Reshaping a nanobody against a nicotinate-nucleotide adenylyltransferase

The starting design is a nanobody modelled against a probable nicotinate-nucleotide adenylyltransferase from Desulfobulbaceae. Its CDR3 loop reaches into a pocket, while CDR1, CDR2 and part of the framework lie along a neighbouring helix and loops.

Target: MYVNKKPHRIGVFGGTFDPVHEGHVRLAGYVLRKKLVQEILFLPAAQPPHKETAMAPFVHRVAMLKIALTAGSDMSVSTLESRRCGPSYTVDSLQALQREYPGTRLAFLMGADSLMELHQWFRYSEILHLADLIVVSRKGISDRKCTGAIRRLPGNFFPVSDSRSTFPIFRQTDGGATIYYLGDFSSPVSSSMVRRQLQAGNRPQGLDKNVFSYIQAHHLYGPQPCAT

Starting binder: EVQLVESGGGLVQPGGSLRLSCTTSTSIDRFDGMGWYRQAPGKQRELVASISDDGRTAYADSMKGRFTISRDNARNTVFLEMNNLTTEDTAVYYCNADSERMSKIYLEYWGQGTQVTVSS

Folding the sequences together gives this model.
């Protein structure tokens, strides 16, 4: 006879969060309400992409995340990626998190667009050994296209039924990784839109009021020229 | 590889109008936002106008009322209609698009630029 309790599960929400906005927080809350995980760990990237548009410094992106997250909530921030040298591959971050949270099951959040390209990620098959996947729908990618891609992943993912679930679930034959497809979430807010509104001197919709105040106080994303 | 190709630049007299076009090699539905930036000699690149995937726009203050950004998803094209141009609008105009994926991937694309010269 077993106690009918699941192991503690952490959702890993990687992103640039440049800046964090209501779309990010609402997505994390949505995943928590689906009872797939007990908490969400936001994992901001330390190494910005090679782009001409500057990323806000890591310390500021972490500060903005902490401001946006509800105190005492099931949401927290990891600075793990600032502690490593070199490229910050997802496989390495998941390995480090497993060492930091022994006995915890990880579930990695990704968009359907990322799933479509998962086979191109550095050592992507190892990611499937380290974590379950929570795949969220993205505009321009149909449910059929995404669930088809899931079935083609290595490890023989097959659909399963769960009478308590209203979303597709895929499992490997040997009880390995589970992939959850959440097809009914959308948000009109993106960090790109937020940054462009700030560059125009506007207050963006979907930006936390205290995050906006922080942005202004530290002269992030605003109209050029300088804040020397 | 995503490519952005600008057209419609050129020489125009003060008070004149131009329409810039930016055509992409992929569906513009993939991007979270697209927009126009400009860079005049000796100046930093600055936002002119942007349009999000849901149609919301932003304009720099000096462009409001004179410039209009729009998108045509069927043609994979973003337009900038520029009216009442002045010599201060002389710059290279760059198309920009970006997409932020949840998995710490930020993709940003720039066109080659098109010259706009306002001169009497």

Numbering runs sequentially along each chain, not by an antibody scheme. The binder's Met102 sits among hydrophobic pocket residues, and the target's helix presents Met193, Arg196 and Gln197. All structures and outcomes here are computed, not measured. Each trial makes one or more swaps in the best binder so far, called the reference.

Trial 1 puts aspartate in place of Tyr106, which rests against the target's Lys51 and hydrogen-bonds to Arg195. Predicted affinity increases, and this becomes the reference. Asp106 hydrogen-bonds to the target's Thr16, while the binder's Glu100 gains bonds to the target's His21 and His24. The smaller residue may let CDR3 settle differently, outweighing lost salt bridges to Arg195.

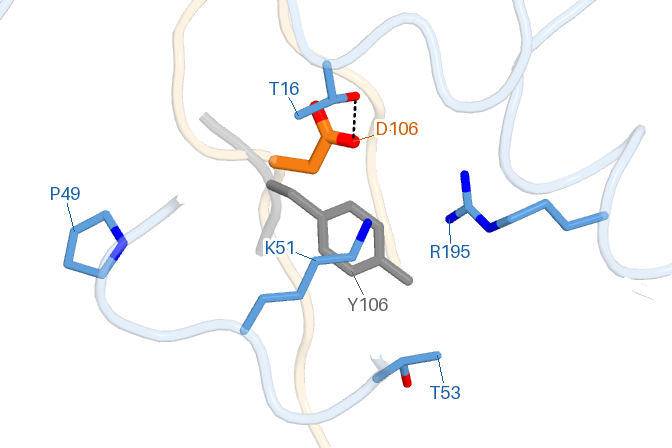
Aspartate (orange) in place of Tyr106 (gray), with target residues including Thr16, Lys51 and Arg195 (blue). Throughout, dashed lines are the polar contacts of just the one model drawn; the discussion ignores those that don't recur across predictions.

Trial 2 puts leucine in place of Arg56, serine in place of Asp98 and tyrosine in place of Arg101. Arg56 only grazes the target, but Asp98 forms a salt bridge with its Arg196, and Arg101 with its Asp113 and Glu117. The result is a predicted loss. Ser98 and Tyr101 still make hydrogen bonds, and Leu56 makes little contact. Losing the charge pairs may be the cost, though no swap is isolated.

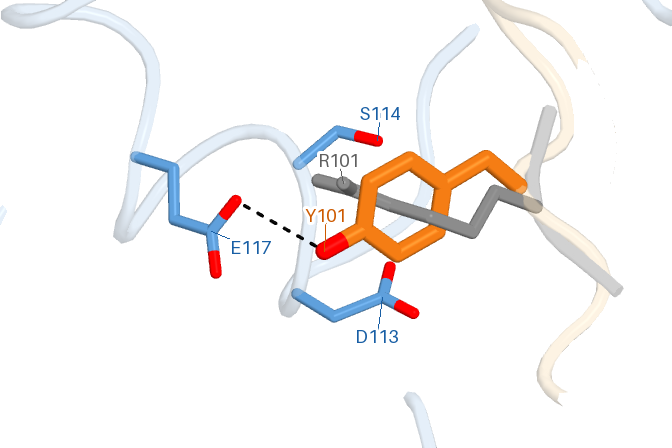
Tyrosine in place of Arg101, with the target's Asp113, Ser114 and Glu117.

Trial 3 has serine in place of Ala58, which leans on the target's Gln197, and glutamine in place of Asn96, which hydrogen-bonds to its Arg196. Predicted affinity decreases sharply. Gln96 keeps that bond, but Ser58 sits loosely and the binder's Met34 loses its backbone bond to Arg196. Position 58 may prefer a nonpolar group, or the longer glutamine may disturb its neighbours.

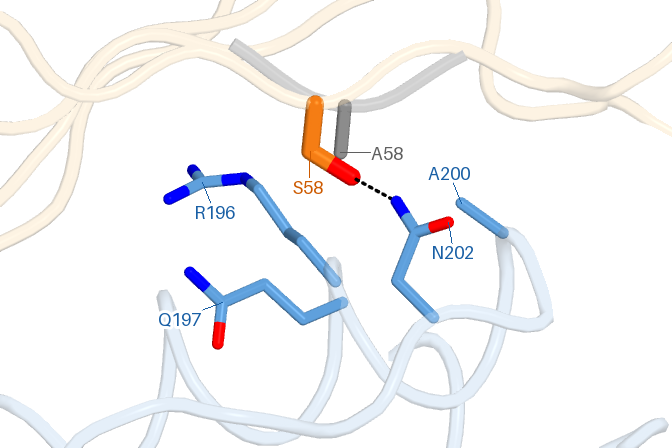
Serine in place of Ala58, with the target's Gln197, Ala200 and Asn202.

Trial 4 puts tyrosine in place of Asp32, serine in place of Gly33 and asparagine in place of Ser52. On the target, Asp32 pairs with Arg138 and touches Ser190, Gly33 brushes Arg196, and Ser52 meets Met193. The predicted effect is strongly negative. The binder can no longer be placed reliably, so there are no contacts to explain why.

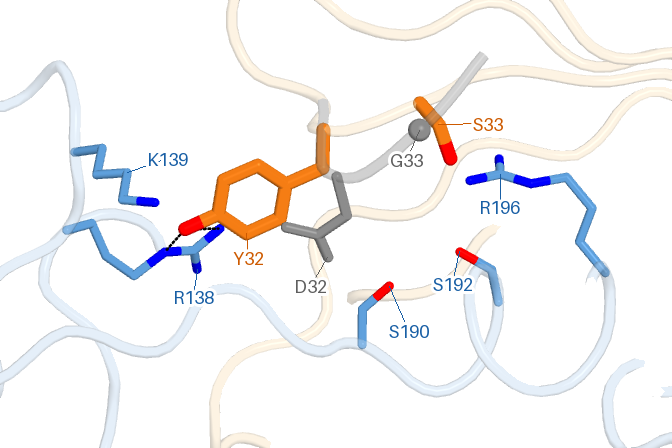
Tyrosine in place of Asp32 and serine in place of Gly33, with the target's Arg138, Ser190 and Arg196.

Trial 5 tries glycine in place of Asp98, which bonds to the target's Ser192 and Arg196. Predicted affinity is about level, and the reference stays. Gly98 hardly reaches either partner, and a backbone bond to Arg196 shifts from the binder's Met34 to Gly33. The aspartate's salt bridge appears dispensable.

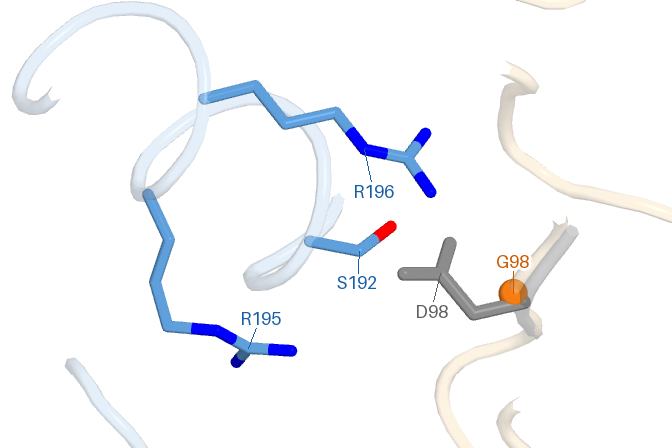
Glycine in place of Asp98, with the target's Ser192, Arg195 and Arg196.

Trial 6 combines isoleucine in place of Arg56, glycine in place of Ser103 and proline in place of Asp106. Arg56 and Ser103 make only faint contacts, while Asp106 bonds to the target's Thr16. Predicted affinity decreases. Gly103 gains a backbone bond to the target's Gly14, but Ile56 and Pro106 touch little. The missing Thr16 bond or proline's rigid backbone could be responsible.

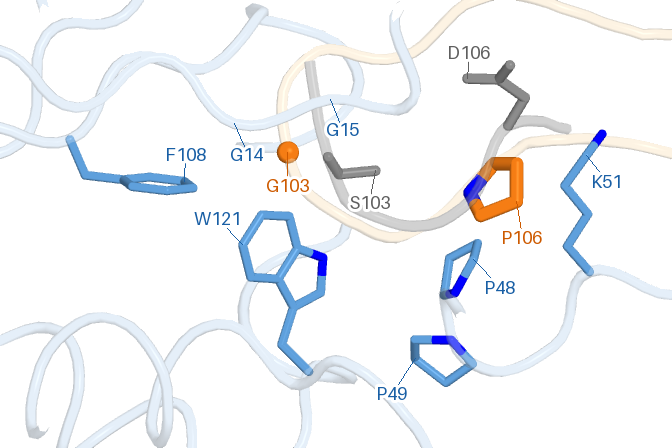
Glycine in place of Ser103 and proline in place of Asp106, with the target's Gly14, Pro48 and Lys51.

Trial 7 puts isoleucine in place of Met102 and alanine in place of Lys104. Met102 nestles among the target's Phe13, Leu27, Leu109 and Met110, while Lys104 bonds to its Glu81 and Ser93. There is a predicted gain, and both swaps carry forward. Ile102 adds contacts with the target's Gly111 and Val136, and Ser103 now bonds to its Gly14, although Ala104 gives up the lysine's partners. The loop probably fits the pocket more closely, through either swap or both.

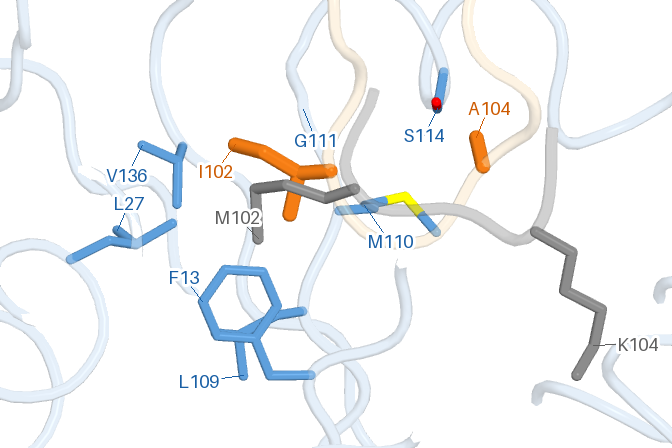
Isoleucine in place of Met102 and alanine in place of Lys104, with the target's Phe13, Leu27, Ser114 and Val136.

Trial 8 tries tyrosine in place of Asn96, a hydrogen-bond partner of the target's Arg196. The predicted effect is roughly neutral, so asparagine stays. Tyr96 keeps the bond and also lies against the arginine, suggesting room for a ring but little benefit from one.

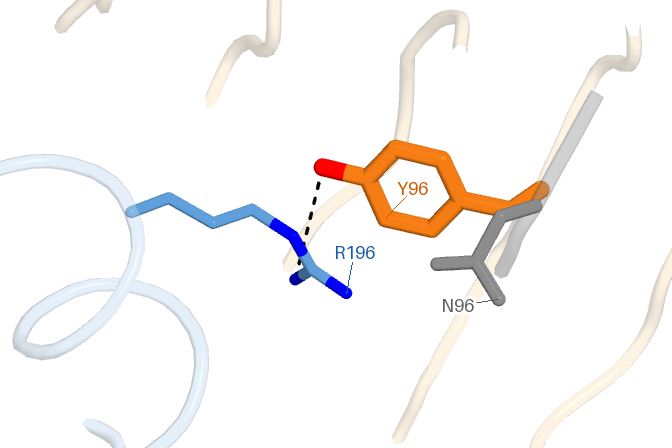
Tyrosine in place of Asn96, with the target's Arg196.

Trial 9 has valine in place of Ser50, leucine in place of Arg56 and leucine in place of Ile102. Ser50 touches the target's Arg196, Arg56 now bonds to its Pro188 backbone, and Ile102 fills the pocket. A large predicted loss follows. Val50 adds contact with the target's Met193, but the Pro188 bond disappears and Leu102 loses its hold on the target's Leu109. The pocket may be sensitive to side-chain branching, though the three effects cannot be separated.

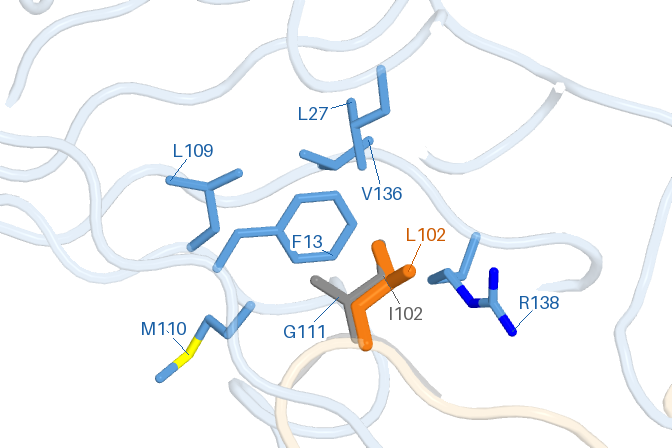
Leucine in place of Ile102, with the target's Phe13, Leu27, Leu109 and Val136.

Trial 10 puts lysine in place of Ser103, which hydrogen-bonds to the target's backbone at Gly14 and Leu109. Predicted affinity decreases steeply. Lys103 keeps the main-chain bond to Gly14 and gains a salt bridge with the target's Glu81, but the hydroxyl's bonds are gone. Burying a long, charged side chain here probably costs more than the bridge repays.

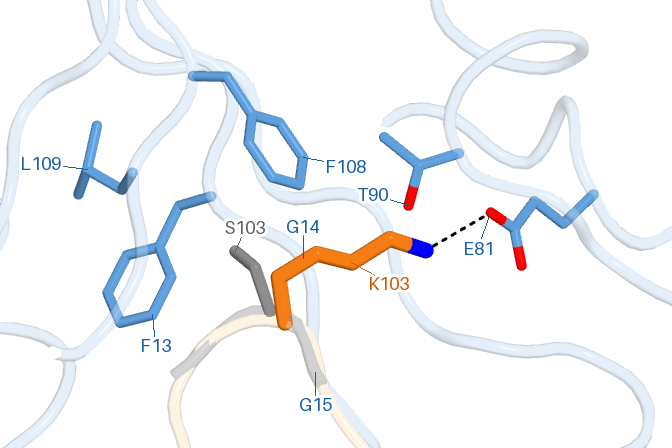
Lysine in place of Ser103, with the target's Gly14, Glu81, Phe108 and Leu109.

Trial 11 has phenylalanine in place of Met34, which skims the target's Arg196, and arginine in place of Ser52, which touches its Met193. The predicted effect is negative. Both new residues keep those contacts, but binder residues 56 to 58 lose theirs with the target's Pro188 and Gln197. The added bulk may push CDR2 away.

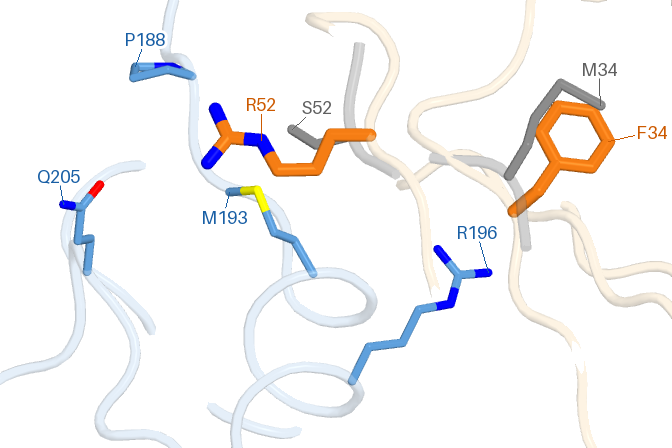
Arginine in place of Ser52 and phenylalanine in place of Met34, with the target's Pro188, Met193 and Arg196.

Trial 12 puts alanine in place of Gly33, valine in place of Ala58 and proline in place of Ile105. On the target, Gly33 brushes Arg196, Ala58 meets Gln197, and Ile105 lies against Pro49 and His50. Predicted affinity increases, and all three enter the reference. Ala33 now rests on the target's Met193 and Arg196, Val58 keeps Gln197, and Pro105 keeps Pro49. The binder's Ser50 and Asp98 gain bonds to the target's Arg196 and Arg195 respectively, while some other hydrogen bonds lapse. Snugger packing along the helix is a plausible reason, but the credit belongs to the set.

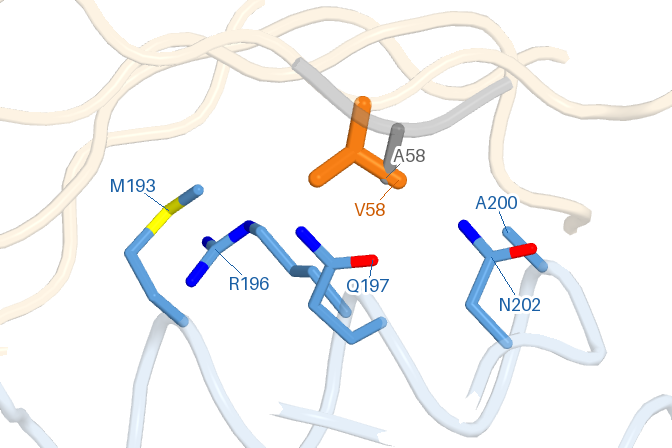
Valine in place of Ala58, with the target's Met193, Gln197 and Ala200.

Trial 13 tries asparagine in place of Glu108, which hydrogen-bonds to the target's Glu52 and Thr53. Predicted affinity scarcely moves, and the swap is not kept. Asn108 loses those bonds, which suggests they contribute little overall.

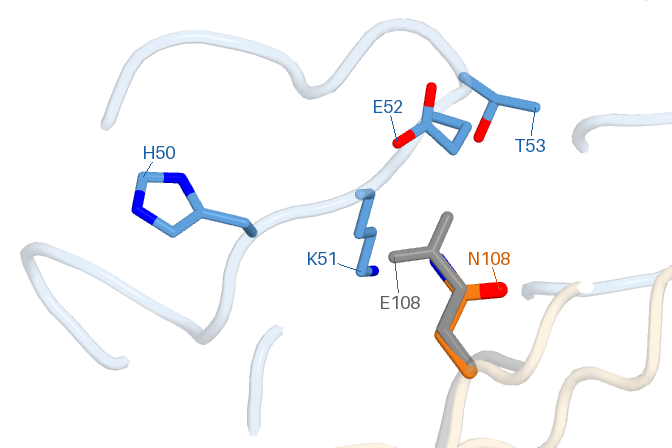
Asparagine in place of Glu108, with the target's His50, Glu52 and Thr53.

Trial 14 puts threonine in place of Arg56, which bonds to the target's Pro188 backbone. There is no clear predicted change, and the reference stands. Thr56 loses that bond and only grazes the target's Met193. The earlier losses involving position 56 may therefore owe more to the accompanying swaps.

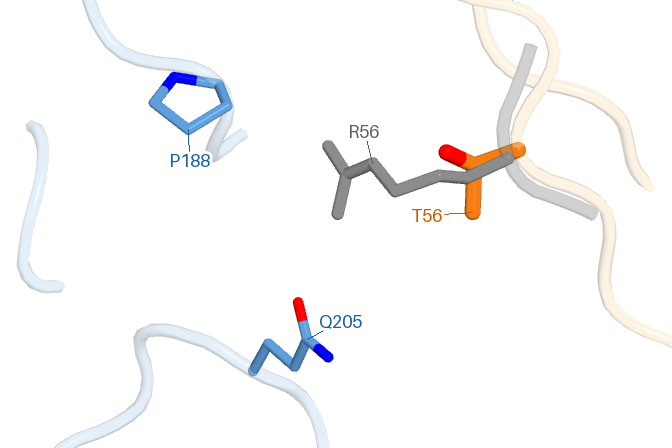
Threonine in place of Arg56, with the target's Pro188 and Gln205.

Trial 15 tests tyrosine alone in place of Asp32, which now touches the target's Ser190. The outcome is a predicted loss. Tyr32 keeps that contact and bonds to the target's Arg138, but the binder's Asp98 loses its bridge to Arg195, and its Glu108 lies near the target's like-charged Glu52. The ring may gain locally while shifting the wider interface.

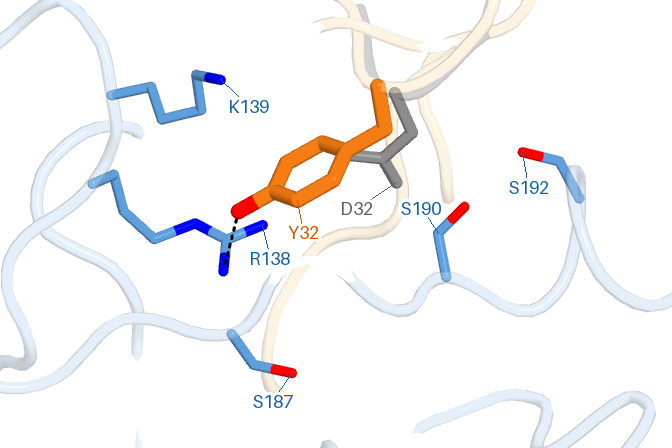
Tyrosine in place of Asp32, with the target's Arg138, Lys139 and Ser190.

The best design is the reference from trial 12, carrying Ala33, Val58, Ile102, Ala104, Pro105 and Asp106. It shows a large predicted gain over the start, and its interface is modelled with confidence.

Final binder: EVQLVESGGGLVQPGGSLRLSCTTSTSIDRFDAMGWYRQAPGKQRELVASISDDGRTVYADSMKGRFTISRDNARNTVFLEMNNLTTEDTAVYYCNADSERISAPDLEYWGQGTQVTVSS

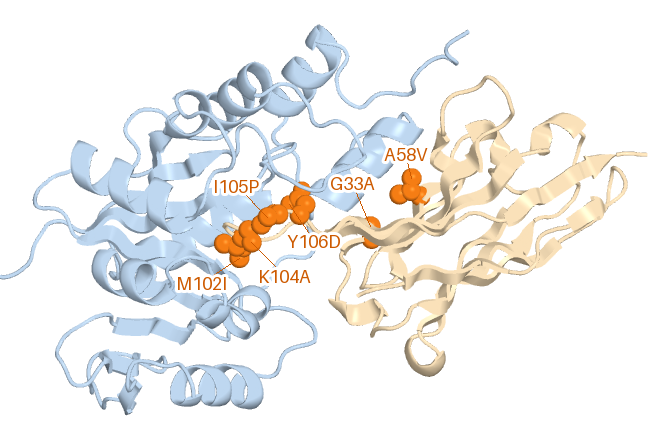
The final complex, with the target pale blue, the binder pale orange and the changed side chains as orange spheres.

The predictions favor a CDR3 fitted closely to the pocket: hydrophobic isoleucine at 102, small serine at 103 bonding to the target's backbone, and aspartate at 106 reaching its Thr16. Ala104 and Pro105 accompany these, though only Ser103 and Asp106 have support from single swaps. Along the target's Met193, Arg196 and Gln197, the favored binder has modest nonpolar side chains at 33 and 58 and keeps serines at 50 and 52. Binder positions 56, 96, 98 and 108 each tolerate the single swap tried there. The predictions argue against lysine at 103 and tyrosine at 32 and, less certainly because the swaps come in groups, against bulk at 34 and 52, serine at 58, leucine at 102, proline at 106 and removing the charge of Arg101.